# Side-chain changes in a minibinder against a Streptomycetaceae RNA-binding protein

The starting design is a 71-residue minibinder, and its target is an RNA-binding protein from Streptomycetaceae, possibly a single domain of it. All structures here are computer models, and every binding outcome is predicted from them rather than measured.

Target: MTDTAEWEAAKRDFPIGHPVTGRIAAVRPFGMFVALPGRPEVIAVLDAISYHPDQDPIPPEQWPGVGEEIGAVVSSHAEHNHQIKLRVG

Starting design: RIRLPNGYFLILLKDEDGYEFYAIFDKNKNLFLAVGRDKEELLEAVVKRWSSKSFRRARDKLPGKYKEVLQ

Predicted complex (target, then binder):
Amino acid sequence: MTDTAEWEAAKRDFPIGHPVTGRIAAVRPFGMFVALPGRPEVIAVLDAISYHPDQDPIPPEQWPGVGEEIGAVVSSHAEHNHQIKLRVG
Amino acid sequence: RIRLPNGYFLILLKDEDGYEFYAIFDKNKNLFLAVGRDKEELLEAVVKRWSSKSFRRARDKLPGKYKEVLQ
Repeated sequence: MTDTAEWEAAKRDFPIGHPVTGRIAAVRPFGMFVALPGRPEVIAVLDAISYHPDQDPIPPEQWPGVGEEIGAVVSSHAEHNHQIKLRVG
Repeated sequence: RIRLPNGYFLILLKDEDGYEFYAIFDKNKNLFLAVGRDKEELLEAVVKRWSSKSFRRARDKLPGKYKEVLQ
């Protein structure tokens, strides 16, 4: 978990509601971890449920692969684990 | 496992690195309908699709390695 100073800085750099461009770092059964620009220590997550949330679930074979860039919006700051939560669509 | 209406189940799983997550599973068709890390968030998201039966891309397996958390 990022320390408090790093977490507060991450929240300033990635405010709720703002668009970000990140890179897929890992694909998991529940979604994807995303690397955000300029802060490699920050954990950002695009859960499957937040990937086009107004559509039927997108099958994982149609998710972006590791290394691909993705445009997302910061949906929340998860204080309990210091994670930036993202939404696409 | 927690029983839901319509033969669905809420099951707790764990990925290869120990991240826990929930899945909605259709026991009658043996298919996963949706996944999410937060139980209440997952159930809310499913409710808006539940009445429409819009789980067209349900699948028998999830991506990657995982196992059900027993007990």

The binder lays its strands against a target loop containing R28, P29 and F30. Binder residues Y19, F21 and V35 gather around F30, while D15 and D17 form salt bridges with R28. Binder residues F21, L62, P63 and Y66 contact P29.

Nearby, the binder's R37 reaches the target's D47, Q83 and K85, and its first helix covers the target's I49. Its second helix and the following loop run along a proline-rich stretch of the target, from D56 to W63.

Each mutant is made from the baseline, the best design so far, and compared with it.

## 1. F21I

The F21I mutant ranks far worse than the starting design. In the binder's third strand, F21 rests against the target's P29 and F30. With isoleucine there, the model cannot place the binder reliably, so the new contacts are unknown. Aromatic rings stack well with both proline and phenylalanine, and a shorter, branched side chain probably cannot supply the same flat surface. F21 stays.

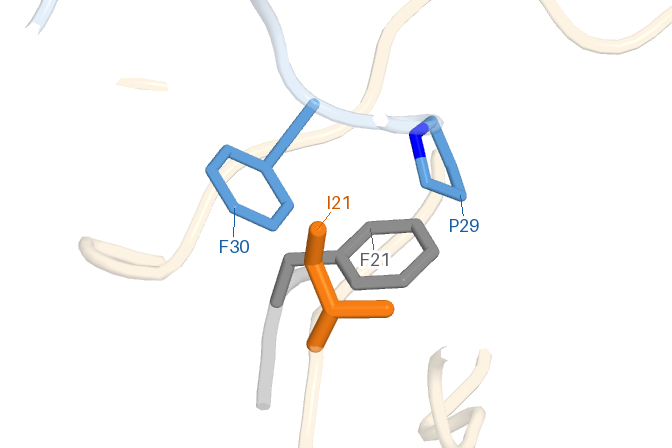
F21I beside target P29 and F30, with the mutant laid onto the earlier pose; in the close-ups, the old side chain is gray, the new one orange and target residues blue. The close-ups each come from a single predicted structure, whose polar contacts are dashed; only those that persist from model to model count as bonds in the text.

## 2. R37Q

With R37Q, computed binding goes up. The arginine, in the loop before the binder's first helix, touches the target's F30 and V45, forms a salt bridge with D47 and hydrogen-bonds to Q83. It also brings its positive charge close to the target's K85.

Glutamine keeps the F30 contact and hydrogen-bonds to both D47 and Q83. Its neutral amide can donate and accept hydrogen bonds, which seems to suit a patch of mixed charge. Relief from repulsion may outweigh the lost salt bridge, the lost V45 contact and the separation of binder R59 from target P59. The R37Q mutant becomes the baseline.

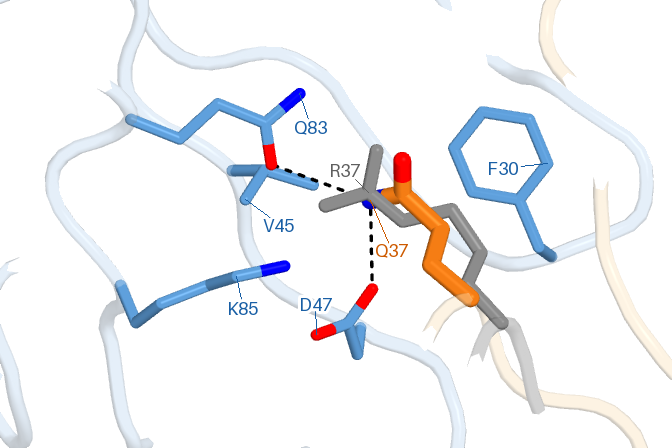
R37Q among target F30, V45, D47, Q83 and K85.

## 3. L42F

L42F ranks worse than the baseline. Leucine, in the binder's first helix, now only grazes the target's I49, and phenylalanine makes fuller contact with it. However, the binder's D38 comes near the like-charged target D47 while pairing with K85, and binder P63 loses the target's W63. The larger ring may improve local packing at the expense of the overall fit. Leucine is retained.

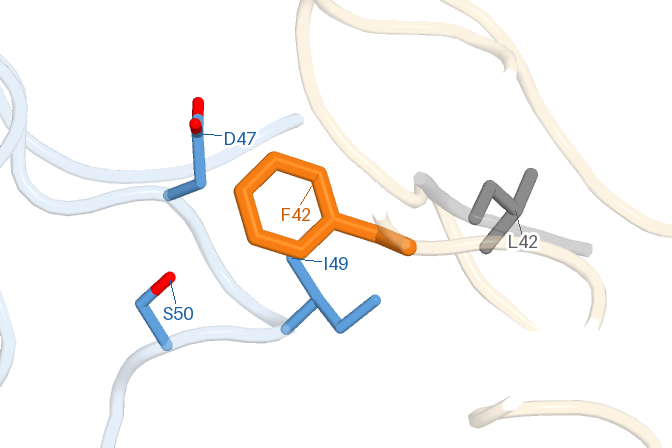
L42F near target D47, I49 and S50.

## 4. E41L

Computed binding goes down with E41L. The glutamate, also in the first helix, lies against the target's I49 and close to the negative D47. Leucine preserves the I49 contact and removes the like charge, but the binder's Q37 trades its hydrogen bonds to target D47 and Q83 for one to K85. Disturbing that network plausibly costs more than removing the repulsion gains, and E41 remains.

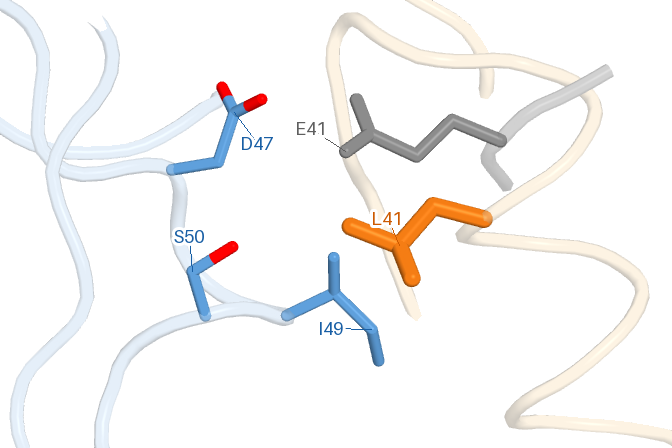
E41L near target D47, I49 and S50.

## 5. L42R

The L42R mutant ranks worse. Where leucine brushes the target's I49, arginine reaches I49, S50 and P53 but engages none of them firmly, and the binder shifts. Its L33 gains contact with target P57, and its A34 with P29 and F30. Meanwhile, binder D15 loses its salt bridge to R28, and both D15 and F21 leave P29. As with phenylalanine, a larger side chain here appears to unsettle contacts elsewhere. The baseline is unchanged.

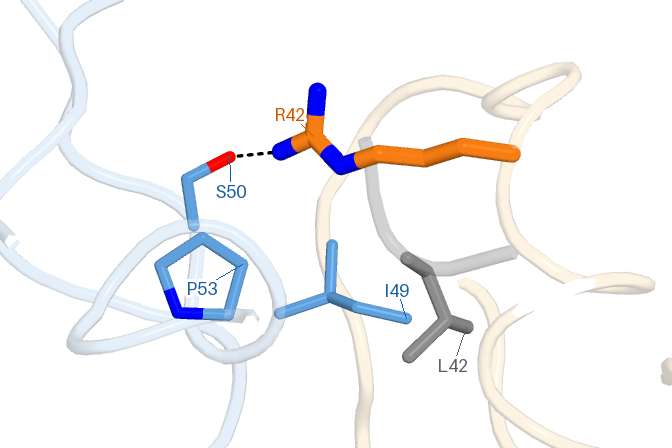
L42R near target I49, S50 and P53, with the old binder laid onto the new pose.

## 6. Q37E

Q37E sends computed binding sharply down. The binder's glutamine touches the target's F30 and hydrogen-bonds to D47 and Q83, whereas the glutamate mutant yields no dependable complex. Although similar in shape, a carboxylate cannot donate a hydrogen bond to D47 and would be expected to repel it. The nearby target K85 apparently does not compensate. Q37 is kept.

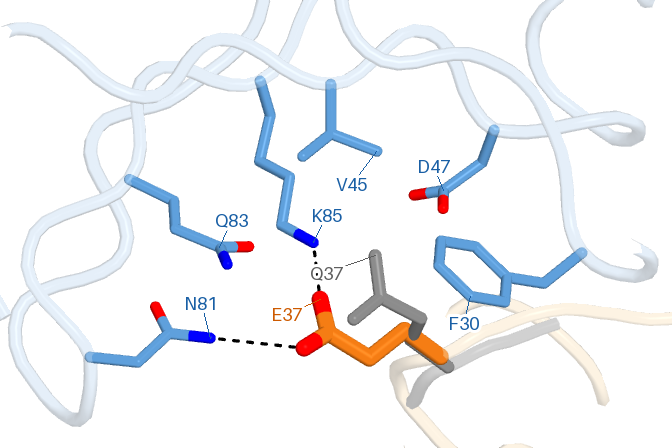
Q37E among target F30, V45, D47, N81, Q83 and K85.

## 7. S54M

With S54M, the design ranks worse. Serine, in the binder's second helix, makes only light contact with the target's D56 and P57 in this baseline. Methionine settles against target D54 and Q55, and binder R49 gains a hydrogen bond to the backbone of target I49. Against this, binder Q37 loses Q83, L62 loses P29 and P63 loses W63. A long nonpolar side chain on this polar loop may pull the binder off better contacts, and the substitution is dropped.

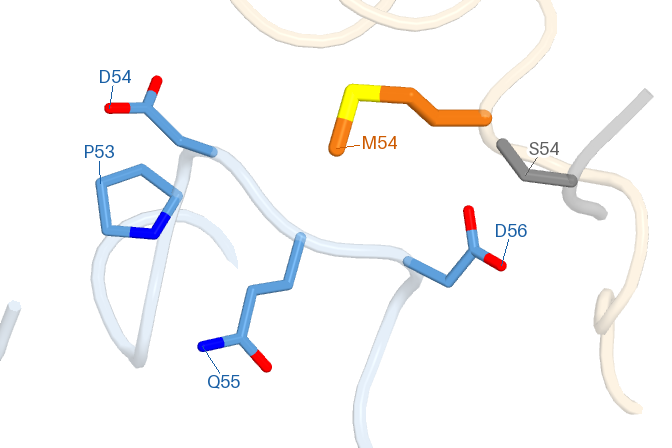
S54M beside target P53, D54, Q55 and D56.

## 8. Q37N

The Q37N mutant ranks far worse, and its placement on the target is uncertain. Asparagine retains glutamine's amide but is shorter by a methylene group. It may therefore be unable to reach the target's D47 and Q83 while lying against F30. Taken with the arginine and glutamate results, this suggests that binder position 37 needs both reach and a neutral hydrogen-bonding group. Glutamine stays.

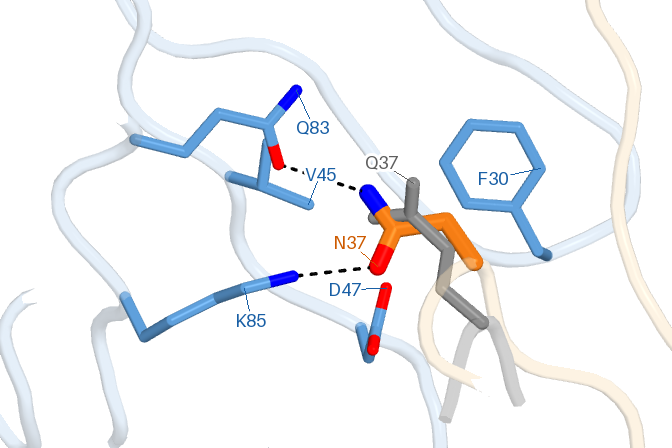
Q37N among target F30, V45, D47, Q83 and K85.

## 9. Y19M

Y19M lowers computed binding. Tyrosine, in the binder's third strand, sits against the target's F30 and F33, and methionine touches the same residues. The contacts alone therefore do not explain the decline. A rigid aromatic ring may fit these phenylalanines better than a flexible chain does. The baseline keeps Y19.

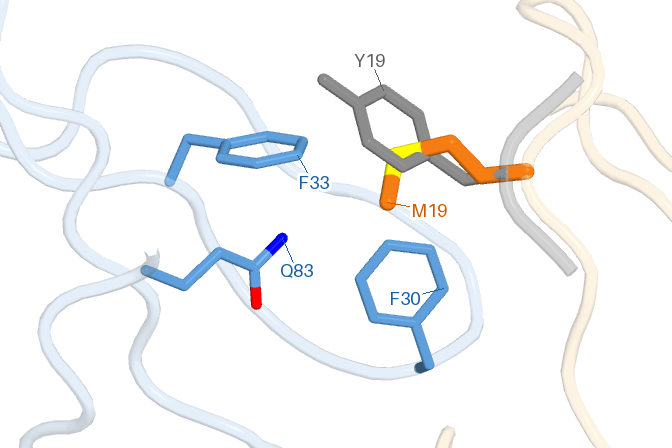
Y19M near target F30, F33 and Q83.

## 10. D17Q

For D17Q, computed binding goes down. From a binder loop, aspartate forms a salt bridge with the target's R28. Glutamine still lies against the arginine but has no charge to pair with it. Since no other contact changes, the lost salt bridge is the likely cause, and D17 is retained.

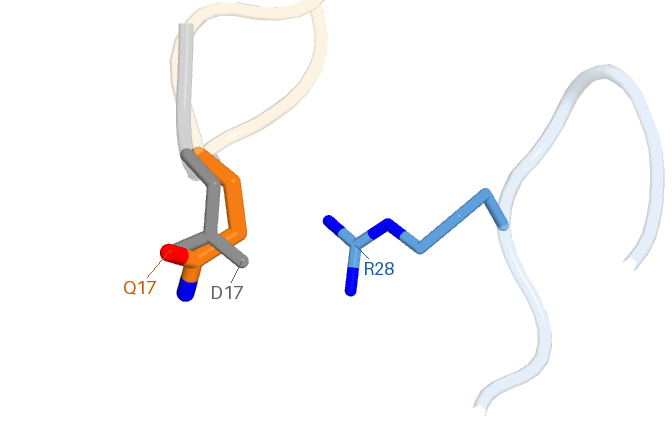
D17Q beside target R28.

## 11. Y66F

Y66F ranks far worse than the baseline. Tyrosine, in the binder's fifth strand, contacts the target's P29, and removing just its hydroxyl leaves the model without a trustworthy binding arrangement. The hydroxyl has no identified hydrogen bond to the target, so the contacts do not account for so large an effect. It might support the binder's own fold, but that is conjecture. Y66 stays.

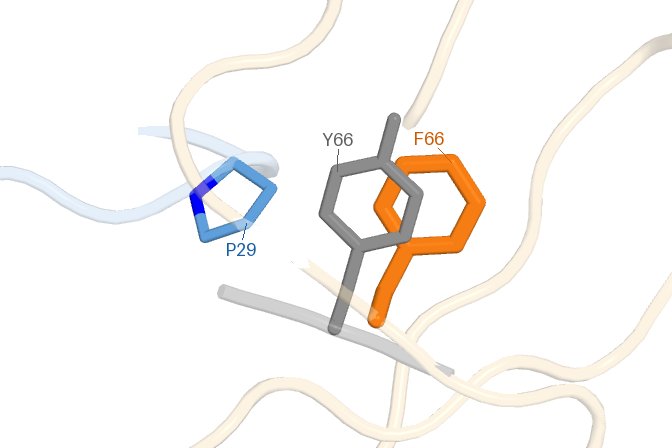
Y66F beside target P29.

## 12. D60Y

Computed binding goes up with D60Y. The aspartate, in the loop after the binder's second helix, has no consistent contact with the target. Tyrosine lies against the target's P57, P59 and P60. Binder P63 also gains target V27, although binder R57 leaves P59.

Proline rings offer little to a carboxylate but associate favorably with an aromatic face, which probably explains the gain. The baseline becomes R37Q+D60Y.

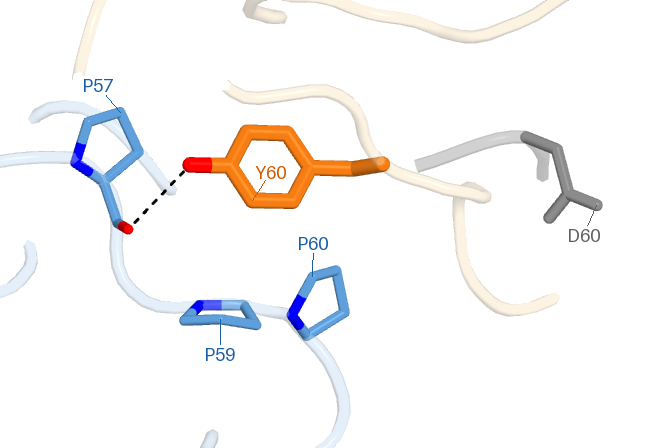
D60Y near target P57, P59 and P60, with the old binder laid onto the new pose.

## 13. F21Y

The F21Y mutant ranks far worse. Like phenylalanine, tyrosine contacts the target's P29 and F30, but the surrounding fit loosens: binder D15 loses F30, L62 loses P29 and P63 loses V27. The added hydroxyl may crowd this nonpolar site or be buried without a partner. An aromatic ring is apparently not sufficient here, and F21 is kept.

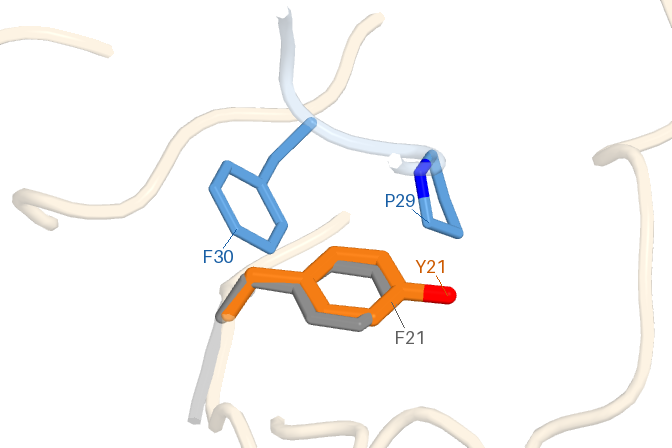
F21Y beside target P29 and F30.

## 14. F21P

With F21P, computed binding falls steeply, and no reliable complex emerges. Proline removes the broad ring that meets the target's P29 and F30. It also lacks a backbone NH and restricts backbone geometry, so it could distort the binder's strand. Together with isoleucine and tyrosine, it points to a site closely fitted to phenylalanine. The baseline stands.

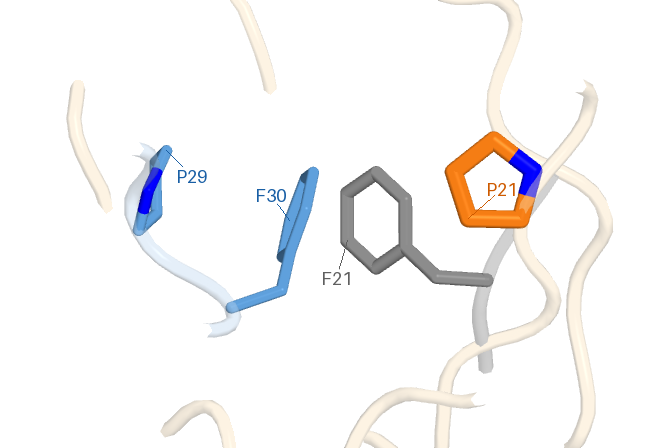
F21P beside target P29 and F30.

## 15. G36N

G36N ranks better than the baseline. Glycine, at the end of the binder's fourth strand, makes no lasting target contact, while asparagine fits against the target's D47 and I49. The neighboring binder Q37 also gains closer packing and a backbone hydrogen bond with D47. A small polar side chain seems to fill unused space and steady the adjacent network without adding charge. G36N is carried forward with R37Q and D60Y.

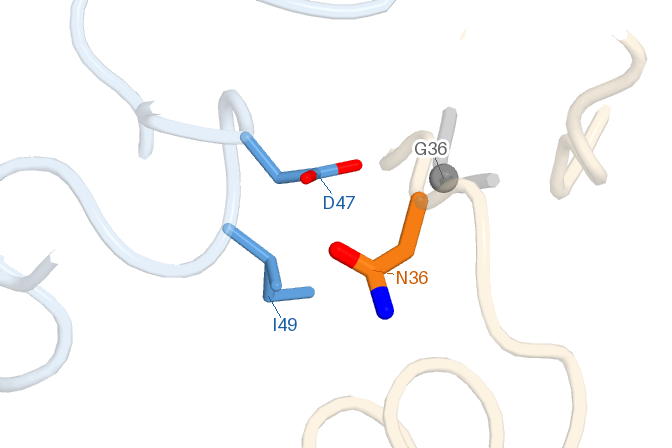
G36N beside target D47 and I49.

## 16. D15Y

D15Y ranks far worse than the new baseline. Aspartate, in the binder's second strand, forms a salt bridge with the target's R28 and touches P29 and F30. Tyrosine lies against R28 and P29 but gives up the charge pairing and F30.

Elsewhere, binder D17 gains packing against R28, R49 hydrogen-bonds to the target's I49 backbone, and S52 to its D56. However, binder N36 loses contact with target D47, and Q37 loses its backbone and side-chain hydrogen bonds there. The large drop probably reflects both the missing salt bridge and this wider disturbance. D15 stays.

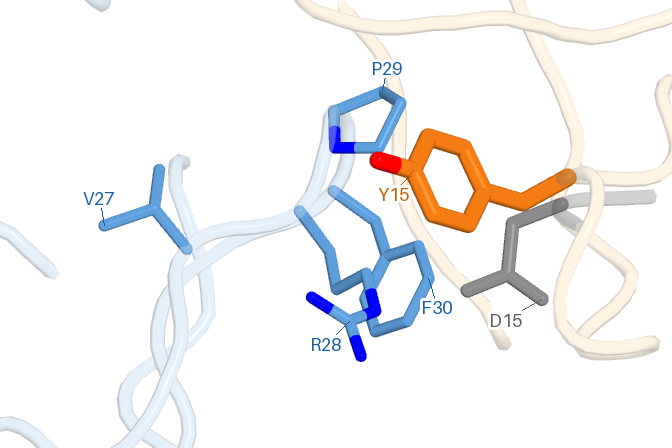
D15Y near target V27, R28, P29 and F30.

## The final design

The best design is G36N+R37Q+D60Y. It ranks far better than the start, and its interface is predicted with confidence.

Final design: RIRLPNGYFLILLKDEDGYEFYAIFDKNKNLFLAVNQDKEELLEAVVKRWSSKSFRRARYKLPGKYKEVLQ

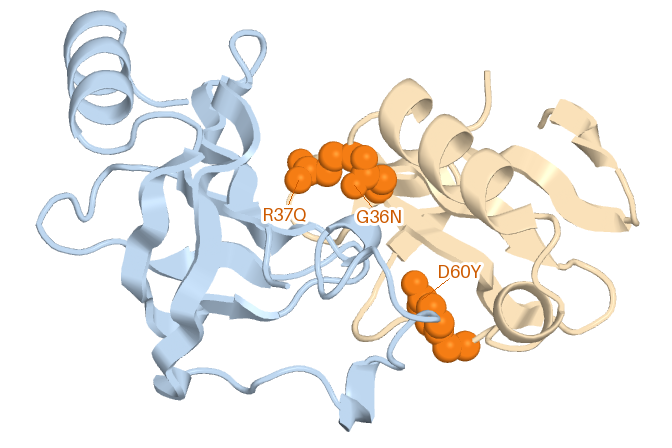
The final complex, with the target pale blue, the binder pale orange and the side chains that differ from the start shown as orange spheres.

## What this target wants from a binder

The predictions favor a close-fitting aromatic surface around the target's P29, F30 and F33: phenylalanine at binder position 21 and tyrosines at 19 and 66, with V35, L62 and P63 alongside. Beside it, the target's R28 is best met by negative charge from binder D15 and D17.

At the target's D47, I49 and Q83, the models prefer neutral amides, with asparagine at binder position 36 and the longer glutamine at 37. The target's P57, P59 and P60 offer a further surface for an aromatic ring, supplied by binder Y60.

The changes to avoid, on these predictions, are adding a hydroxyl at binder position 21 or removing its ring, removing the hydroxyl at 66, neutralizing 15 or 17, and charging or shortening 37. Larger side chains at 42 and 54, or leucine at 41, also fare worse. New contacts appear to help when they leave the interactions around the target's P29, F30 and D47 intact.